Fitting a nanobody to a bacterial DUF493 protein

A phenylalanine juts from a helix of our target, a bacterial DUF493 domain-containing protein. Nearby lie more aromatic rings, a strand with backbone available for hydrogen bonding, and another helix that mixes leucines with charged residues.

Target sequence: MPDYRVKISETKEEDLEYHHYLVTAKDEKEAKKFAMRFIERFIDDDNDPDIIENGYTFYNKAVIVKIKSIKETTKEKFKEFLLKLHTINMT

Starting binder, a 126-residue nanobody: EVQLVESGGGLVQPGGSLRLSCAASGRTSSIDIMAWYRQAPGKGRELVAGITDGGSTLYADSVKGRFTISRDNAKNTLYLQMNSLRPEDTAVYYCAALIPGRYGPIRSLSNSNLYWGQGTLVTVSS

Predicted complex (target, then binder):
């Protein structure tokens, strides 16, 4: 079963963070569906969720969470990517 | 939930060798990536070498050919063999482990899934 690297952005006020996930799915459409369901777990009675293209806003648009890319990968390539990413983020 | 304990640091002359160890304990069944970082005085923390549970490795350019990372998955122990040591290798060396969060078909690897040891000092001086 294929694996996908899903890049999700989180914008909170002026801060932008990227998060990377490994998603196992039969195709890219299913990977996107799983990623959206993952974002939807953040929905709460009090956080004013609104759906947008490829994501959600929360707290009256104070927080914006979006899927930025979905790219086919392998488990080992994803781990190699994370090694390189941690070098960049930790310096 | 994971404890990392480094050992093997010390004082060594230029050209010498040291072998660092990092023992992982606690919830160790799913450590995907282990790595050595170092922090020299007045500098940021930098990756020295990393290794996946599948055996793929990455080295900083400054240590290629001199340092060798290895891992014993059965013992959950990480090693760094440091040869041909130079004064610029002087730093506190940290063991790190990445343990993914899981939600169904999703594996989440972020800084919140990153665990650190206490560090071990390596001093390379004549």
């Amino acid at each position: 079963m294929p694996d996908y690297r899903v890049k999700i952005s989180e914008t909170k006020e002026e801060d932008l963070e990227y998060h990377h996930y490994l998603v196992t799915a039969k195709d890219e459409k299913e990977a996107k569906k799983f990623a959206m369901r993952f974002i939807e777990r953040f929905i709460d009675d009090d956080n004013d969720p609104d759906i947008i293209e490829n994501g959600y806003t929360f707290y009256n648009k104070a927080v914006i969470v979006k899927i930025k890319s979905i790219k086919e990968t392998t488990k080992e390539k994803f781990k190699e990517f994370l090694l390189k990413l941690h070098t960049i983020n930790m310096t | 939930e994971v404890q990392l304990v480094e050992s093997g640091g010390g004082l060594v002359q230029p050209g010498g060798s040291l072998r660092l160890s990092c023992a992982a304990s606690g919830r160790t069944s799913s450590i995907d990536i282990m790595a050595w970082y170092r922090q020299a005085p007045g500098k940021g923390r930098e990756l020295v070498a990393g290794i996946t549970d599948g055996g793929s490795t990455l080295y900083a350019d400054s240590v290629k050919g001199r340092f060798t990372i290895s891992r014993d998955n059965a013992k959950n122990t990480l090693y760094l063999q440091m040869n041909s040591l130079r004064p610029e290798d002087t730093a506190v060396y940290y063991c790190a482990a990445l343990i993914p969060g899981r939600y169904g078909p999703i594996r989440s690897l972020s800084n919140s899934n990153l665990y650190w040891g206490q560090g071990t000092l390596v001093t390379v001086s004549s």

None of these binders has been made or assayed, so all structures and binding effects are predictions. Numbering runs sequentially along each chain and follows no antibody scheme.

At the start, the binder's CDR3 loop pairs with the target strand at Leu22 and Thr24 and covers that phenylalanine, Phe38. CDR1 and CDR2 meet the target helix between Glu76 and Lys84. Each mutant is built from and compared with the current lead, the best design so far.

Problem: Tell me what Ile106Ser in CDR3 does to predicted affinity for the target.

Solution: It lowers it sharply. Binder Ile106 nestles among target Tyr21, Val23, Phe34 and Phe38, whereas the serine mutant cannot be placed reliably. A small polar group probably leaves this hydrophobic pocket unfilled. The starting design remains the current lead.

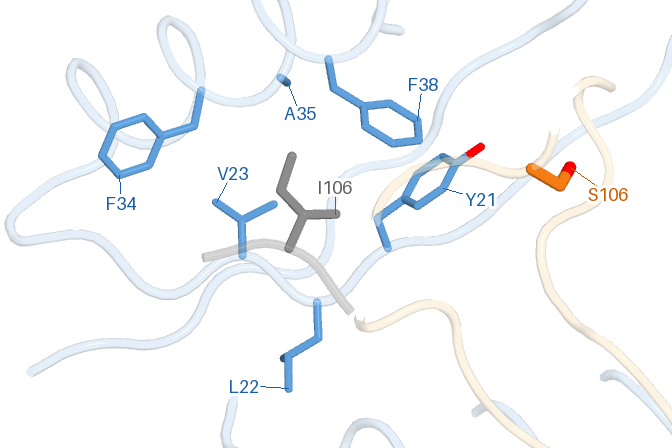
Ile106Ser overlaid on the earlier pose, with the old side chain gray, the new one orange, and target Tyr21, Leu22, Val23, Phe34, Ala35 and Phe38 blue. Throughout, dashed lines are the polar contacts of just the one model drawn; some don't hold up in repeat predictions, and the text doesn't count them.

Problem: Predict the direction in which Gly101Tyr, Pro105Asn and Ile106Val, all in CDR3, together shift affinity.

Solution: Upward; affinity likely rises. Binder Tyr101 reaches target Phe38, where glycine had no lasting contact. Asn105 keeps proline's contacts with target Thr24 and Phe34 and adds a hydrogen bond to the Thr24 backbone, while Val106 occupies the same pocket as isoleucine. No single mutation can take the credit, and all three enter the current lead.

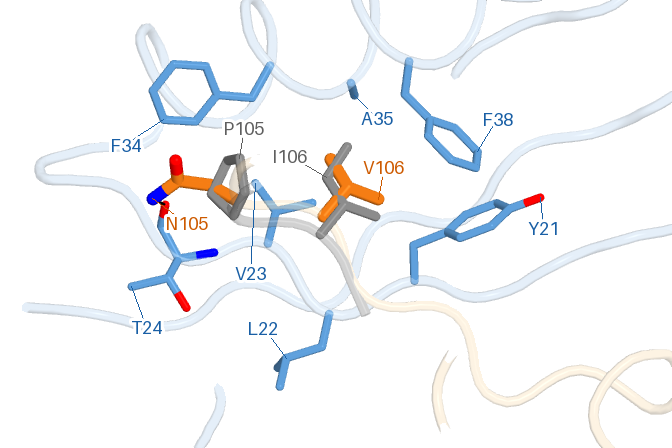
Ile106Val and Pro105Asn beside target Tyr21, Val23, Thr24, Phe34 and Phe38.

Problem: Is predicted binding preserved, improved, or reduced following Ser56Lys in CDR2 with Asn111Ser and Leu114Thr in CDR3?

Solution: Reduced. Binder Lys56 still rests against target Glu80 but lacks serine's hydrogen bonds to Glu76 and Glu80. Ser111 loses asparagine's hydrogen bond to target His86, which binder position 114 only grazes either way. The missing bonds plausibly explain the decline, and none of these mutations is kept.

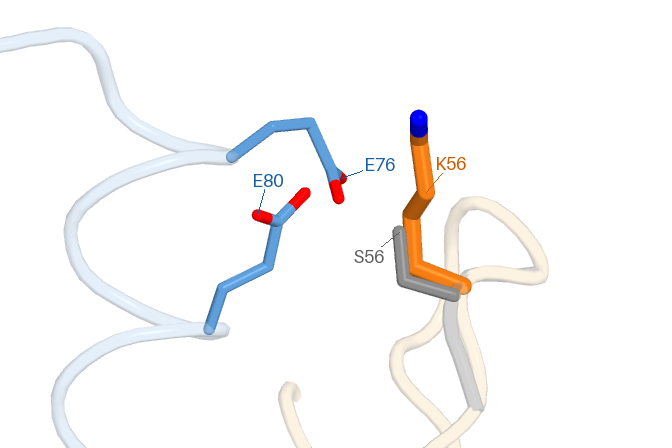
Ser56Lys with target Glu76 and Glu80.

Problem: If you tried Thr52Leu in CDR2, what outcome for binding would you anticipate?

Solution: A large predicted decline. Leucine lies against target Glu76 and Lys79 but has no hydroxyl to replace threonine's hydrogen bond to Glu76. Binder Ser56 also lets go of target Glu80. New framework contacts with target Leu83 and Thr87 apparently cannot compensate, and threonine stays.

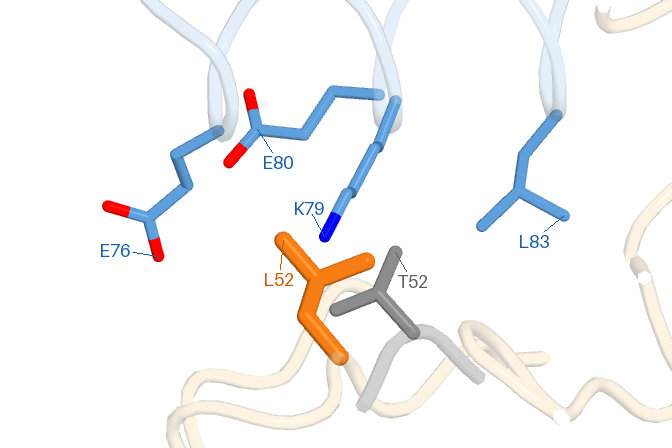
Thr52Leu with target Glu76, Lys79, Glu80 and Leu83.

Problem: What happens to predicted binding if we go with Gly55His in CDR2?

Solution: Nothing really; it is roughly unchanged. Glycine and histidine both merely brush target Glu76, so the added ring seems to find no partner. The current lead stands.

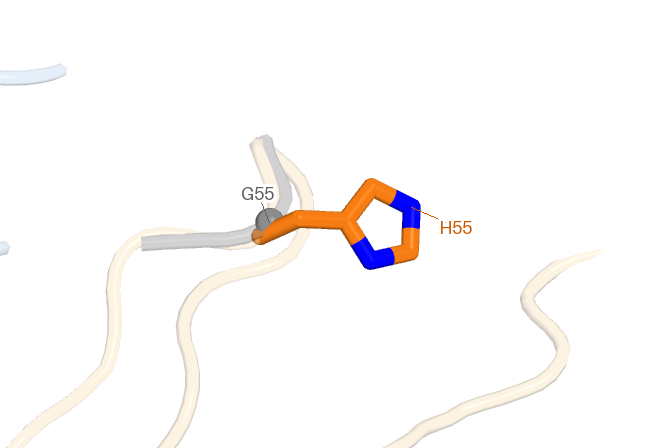
Gly55His, with no target residue near enough to draw.

Problem: Tell me what Thr52Tyr and Ser56Met in CDR2, with Arg107Gly in CDR3, do to predicted affinity.

Solution: They lower it greatly, and no dependable bound arrangement emerges. In the current lead, Thr52 and Ser56 hydrogen bond to the target's glutamates, and Arg107 pairs with the backbone of target Leu22. Bulk in CDR2 or a floppier CDR3 could be responsible. All three mutations are dropped.

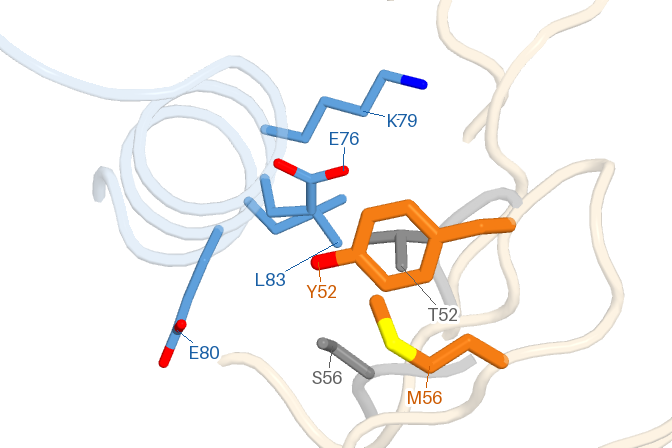
Thr52Tyr and Ser56Met near target Glu76, Lys79, Glu80 and Leu83.

Problem: Predict the direction in which Pro100Leu in CDR3 shifts affinity for the target.

Solution: Upward; affinity likely rises. Proline makes no consistent contact, but leucine reaches target Phe78 and Leu82, probably burying more hydrophobic surface. Elsewhere, binder Asn105 settles against target Thr24 and binder Arg107 against target Lys75, while binder Leu109 leaves Phe78. Leu100 joins the current lead.

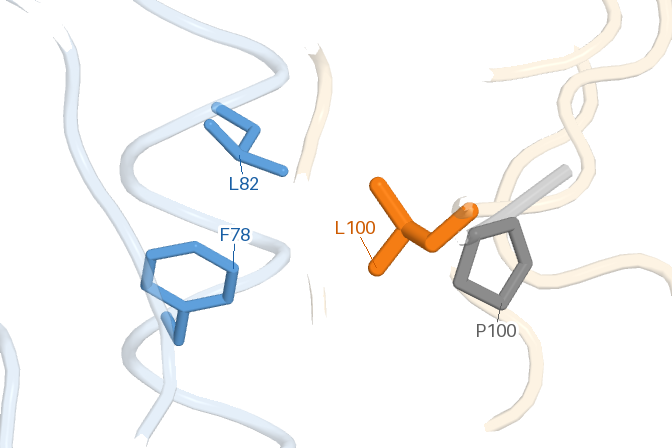
Pro100Leu with target Phe78 and Leu82.

Problem: With Leu100 in place, is predicted binding preserved, improved, or reduced following Gly55His?

Solution: Preserved. Glycine skims target Glu76 and histidine has no stable contact, so little appears to be gained or lost. The mutation is not carried forward.

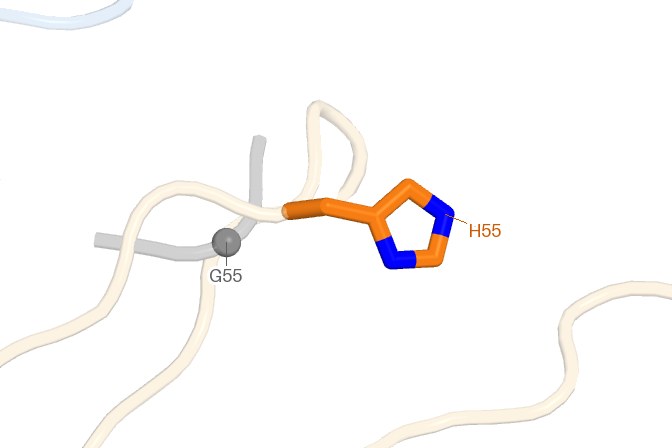
Gly55His, with no target residue within drawing range.

Problem: If you tried Gly55Asp in the binder, what outcome for binding would you anticipate?

Solution: A predicted improvement. Aspartate, like glycine, hardly meets target Glu76, so its own contacts do not explain the result. The effect may be indirect: binder Leu58 gains contact with target Lys84, and binder Arg107 no longer sits near the like charge of target Lys79, although binder Leu100 slips off target Leu82. Asp55 enters the current lead.

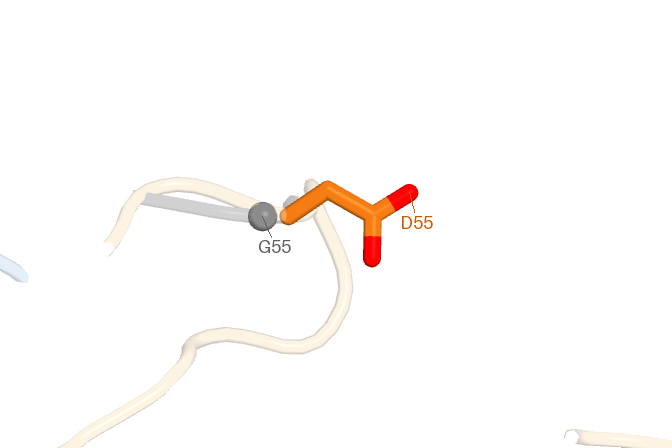
Gly55Asp, with no target residue close enough to show.

Problem: What happens to predicted binding if we go with Leu58Thr in CDR2?

Solution: It stays about the same. Leucine lies across target Leu83 and Lys84, whereas the shorter threonine scarcely reaches Leu83, and some contacts elsewhere lapse. New contacts from binder framework residues Tyr37 and Leu47 to target Leu83, Thr87 and Met90 may offset the loss. Leu58 is retained.

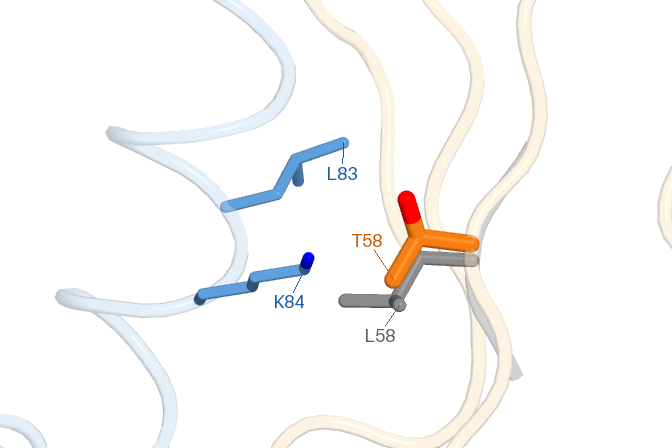
Leu58Thr with target Leu83 and Lys84.

Problem: Tell me what Ile33Tyr in CDR1, with Gly50Met and Thr52Phe in CDR2, does to predicted affinity.

Solution: It lowers it steeply, leaving no trustworthy model of the complex. In the current lead, Ile33 leans on target Lys79, Leu82 and Leu83, Gly50 just reaches target Leu83, and Thr52 hydrogen bonds to target Glu76. Three larger side chains probably crowd this helix, though their effects cannot be separated. The mutant is set aside.

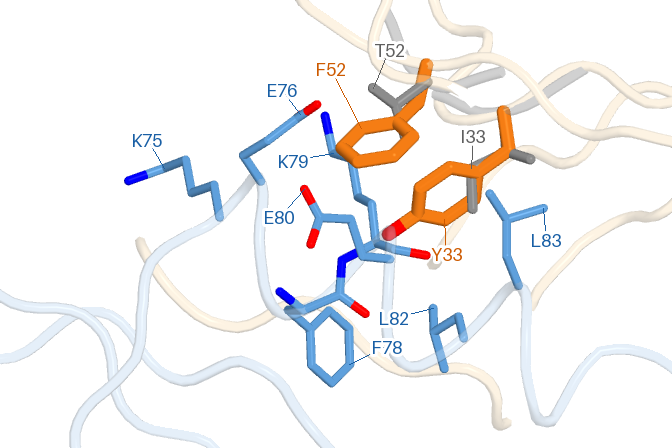
Thr52Phe and Ile33Tyr overlaid on the earlier pose, near target Glu76, Lys79, Leu82 and Leu83.

Problem: Predict the direction in which Arg107Tyr in CDR3 shifts affinity.

Solution: Downward; affinity likely drops. Tyrosine keeps the backbone pairing with target Leu22, still touches Leu22 and Lys75, and removes a like charge beside Lys75. Other binder residues even gain contacts, but Val106 loses target Phe34. That loss may matter, though the contacts give no clear explanation. Arginine stays.

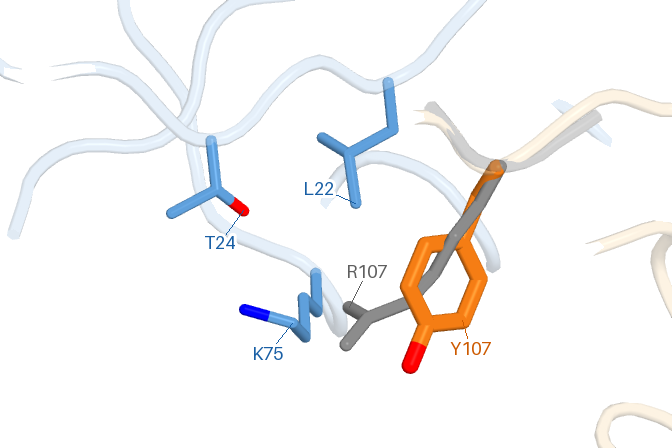
Arg107Tyr with target Leu22, Thr24 and Lys75.

Problem: Is predicted binding preserved, improved, or reduced following Leu100Tyr in CDR3?

Solution: Much reduced. Leucine touches target Phe78, and tyrosine extends to Lys79 and Leu82 as well, while binder Arg107 trades contact with target Lys75 for a hydrogen bond to target Thr24. These contacts do not account for so large a fall; perhaps the rigid ring or its hydroxyl fits poorly. The current lead keeps leucine.

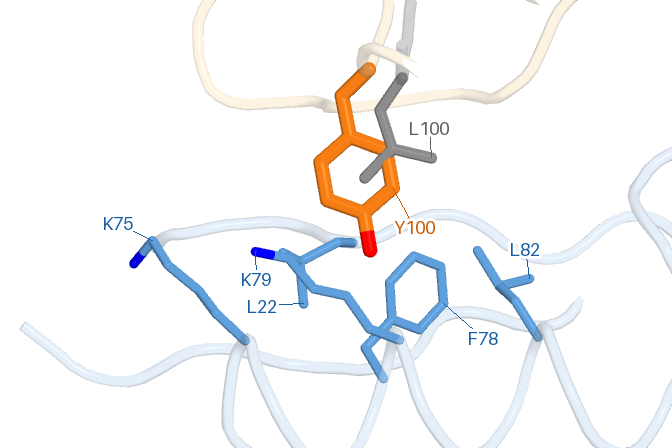
Leu100Tyr with target Leu22, Lys75, Phe78, Lys79 and Leu82.

Problem: If you tried Asp53Pro and Gly54Asp in CDR2 with Arg107Asn in CDR3, what outcome for binding would you anticipate?

Solution: A severe predicted decline, with the binder's placement left uncertain. Proline removes the salt bridge from binder Asp53 to target Lys79, Asp54 puts an acid where glycine skirts target Glu76, and Asn107 shortens a side chain that lay along target Leu22 and Lys75. Any of these could contribute, and none is kept.

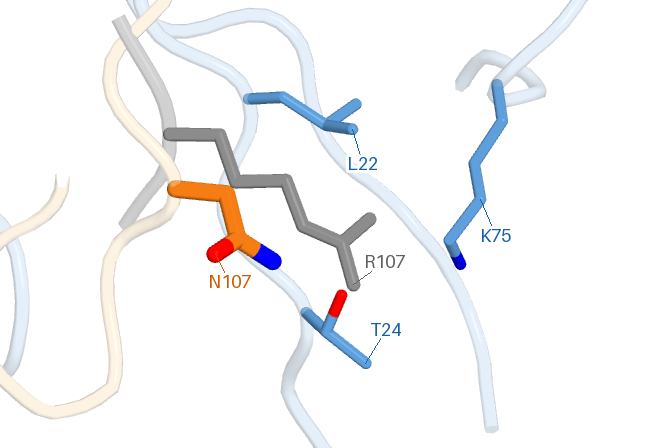
Arg107Asn with target Leu22, Thr24 and Lys75.

Problem: What happens to predicted binding if we go with Val106Leu in CDR3?

Solution: It gets much weaker. Leucine retains valine's contacts with target Tyr21, Val23 and Phe38 but misses Phe34, and CDR2 loses part of its hold on target Glu76. Valine and isoleucine both branch at the beta carbon, unlike leucine or serine, so the pocket may select for shape as well as hydrophobicity. Valine stays.

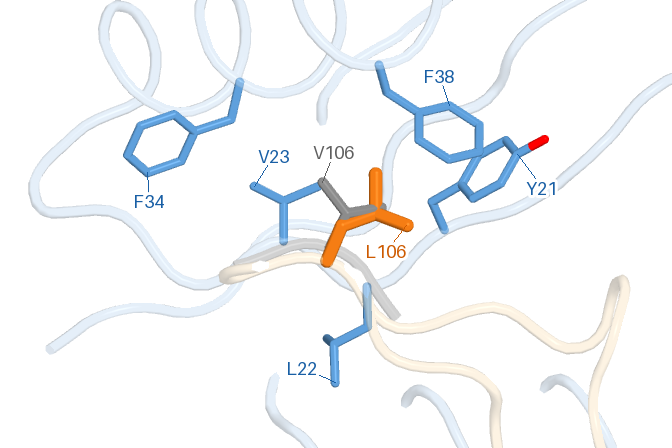
Val106Leu with target Tyr21, Leu22, Val23, Phe34 and Phe38.

Problem: Tell me what Asp53Arg in CDR2 does to predicted affinity.

Solution: It lowers it by a wide margin. Aspartate sits near the like charge of target Glu76 but forms a salt bridge with target Lys79. Arginine replaces that bridge with a positive charge beside the lysine, and binder Ser56 loses its hydrogen bonds to Glu76. The lysine appears to be the more important neighbor, and Asp53 remains.

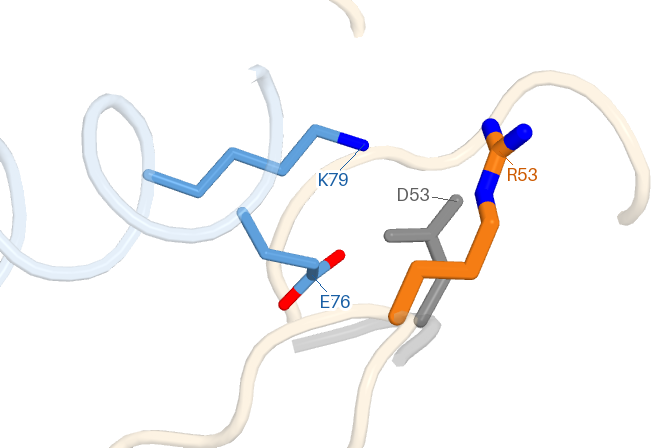
Asp53Arg with target Glu76 and Lys79.

Problem: Predict the direction in which Tyr103Ser in CDR3 shifts affinity.

Solution: Downward; affinity likely drops. Tyrosine lies against target Phe38 and Arg41. Serine still touches Phe38 and hydrogen bonds to Arg41, but probably covers less of this surface than the ring does. The current lead is unchanged.

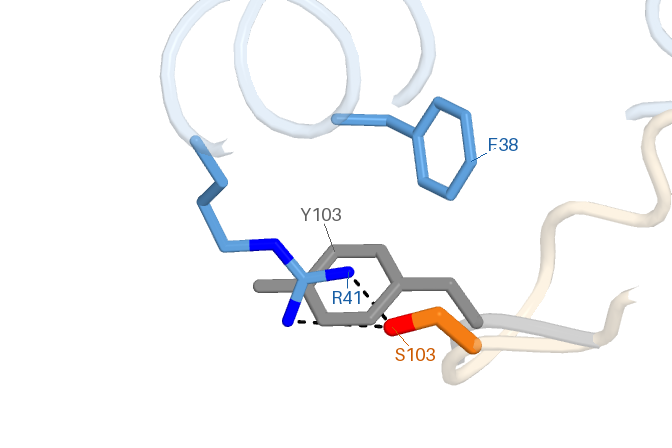
Tyr103Ser with target Phe38 and Arg41.

The best design overall carries Gly55Asp, Pro100Leu, Gly101Tyr, Pro105Asn and Ile106Val. It is predicted to bind far better than the starting nanobody, and its interface is modelled with confidence.

Final sequence: EVQLVESGGGLVQPGGSLRLSCAASGRTSSIDIMAWYRQAPGKGRELVAGITDGDSTLYADSVKGRFTISRDNAKNTLYLQMNSLRPEDTAVYYCAALILYRYGNVRSLSNSNLYWGQGTLVTVSS

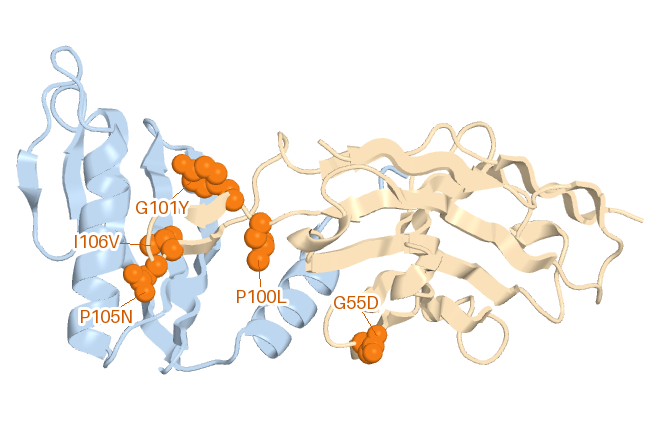
The whole final complex, with the target pale blue, the binder pale orange and the side chains that differ from the start as orange spheres.

In CDR3, the predictions favor a compact, beta-branched hydrophobic residue at 106, seated among target Tyr21, Val23, Phe34 and Phe38. On either side, binder Asn105 and Arg107 pair with the backbone of target Thr24 and Leu22. Leucine at binder position 100 suits target Phe78, and tyrosine at 103 suits target Phe38 and Arg41.

Along the charged helix, they favor small hydroxyl side chains at binder positions 52 and 56 for target Glu76 and Glu80, and an acid at 53 for target Lys79, while binder Ile33 covers the neighboring leucines. Aspartate is preferred at binder position 55 for reasons that remain unclear, and 58 tolerates threonine. The predictions argue against giving the binder serine or leucine at 106, tyrosine at 100 or 107, serine at 103, bulk at 52, or a positive charge at 53.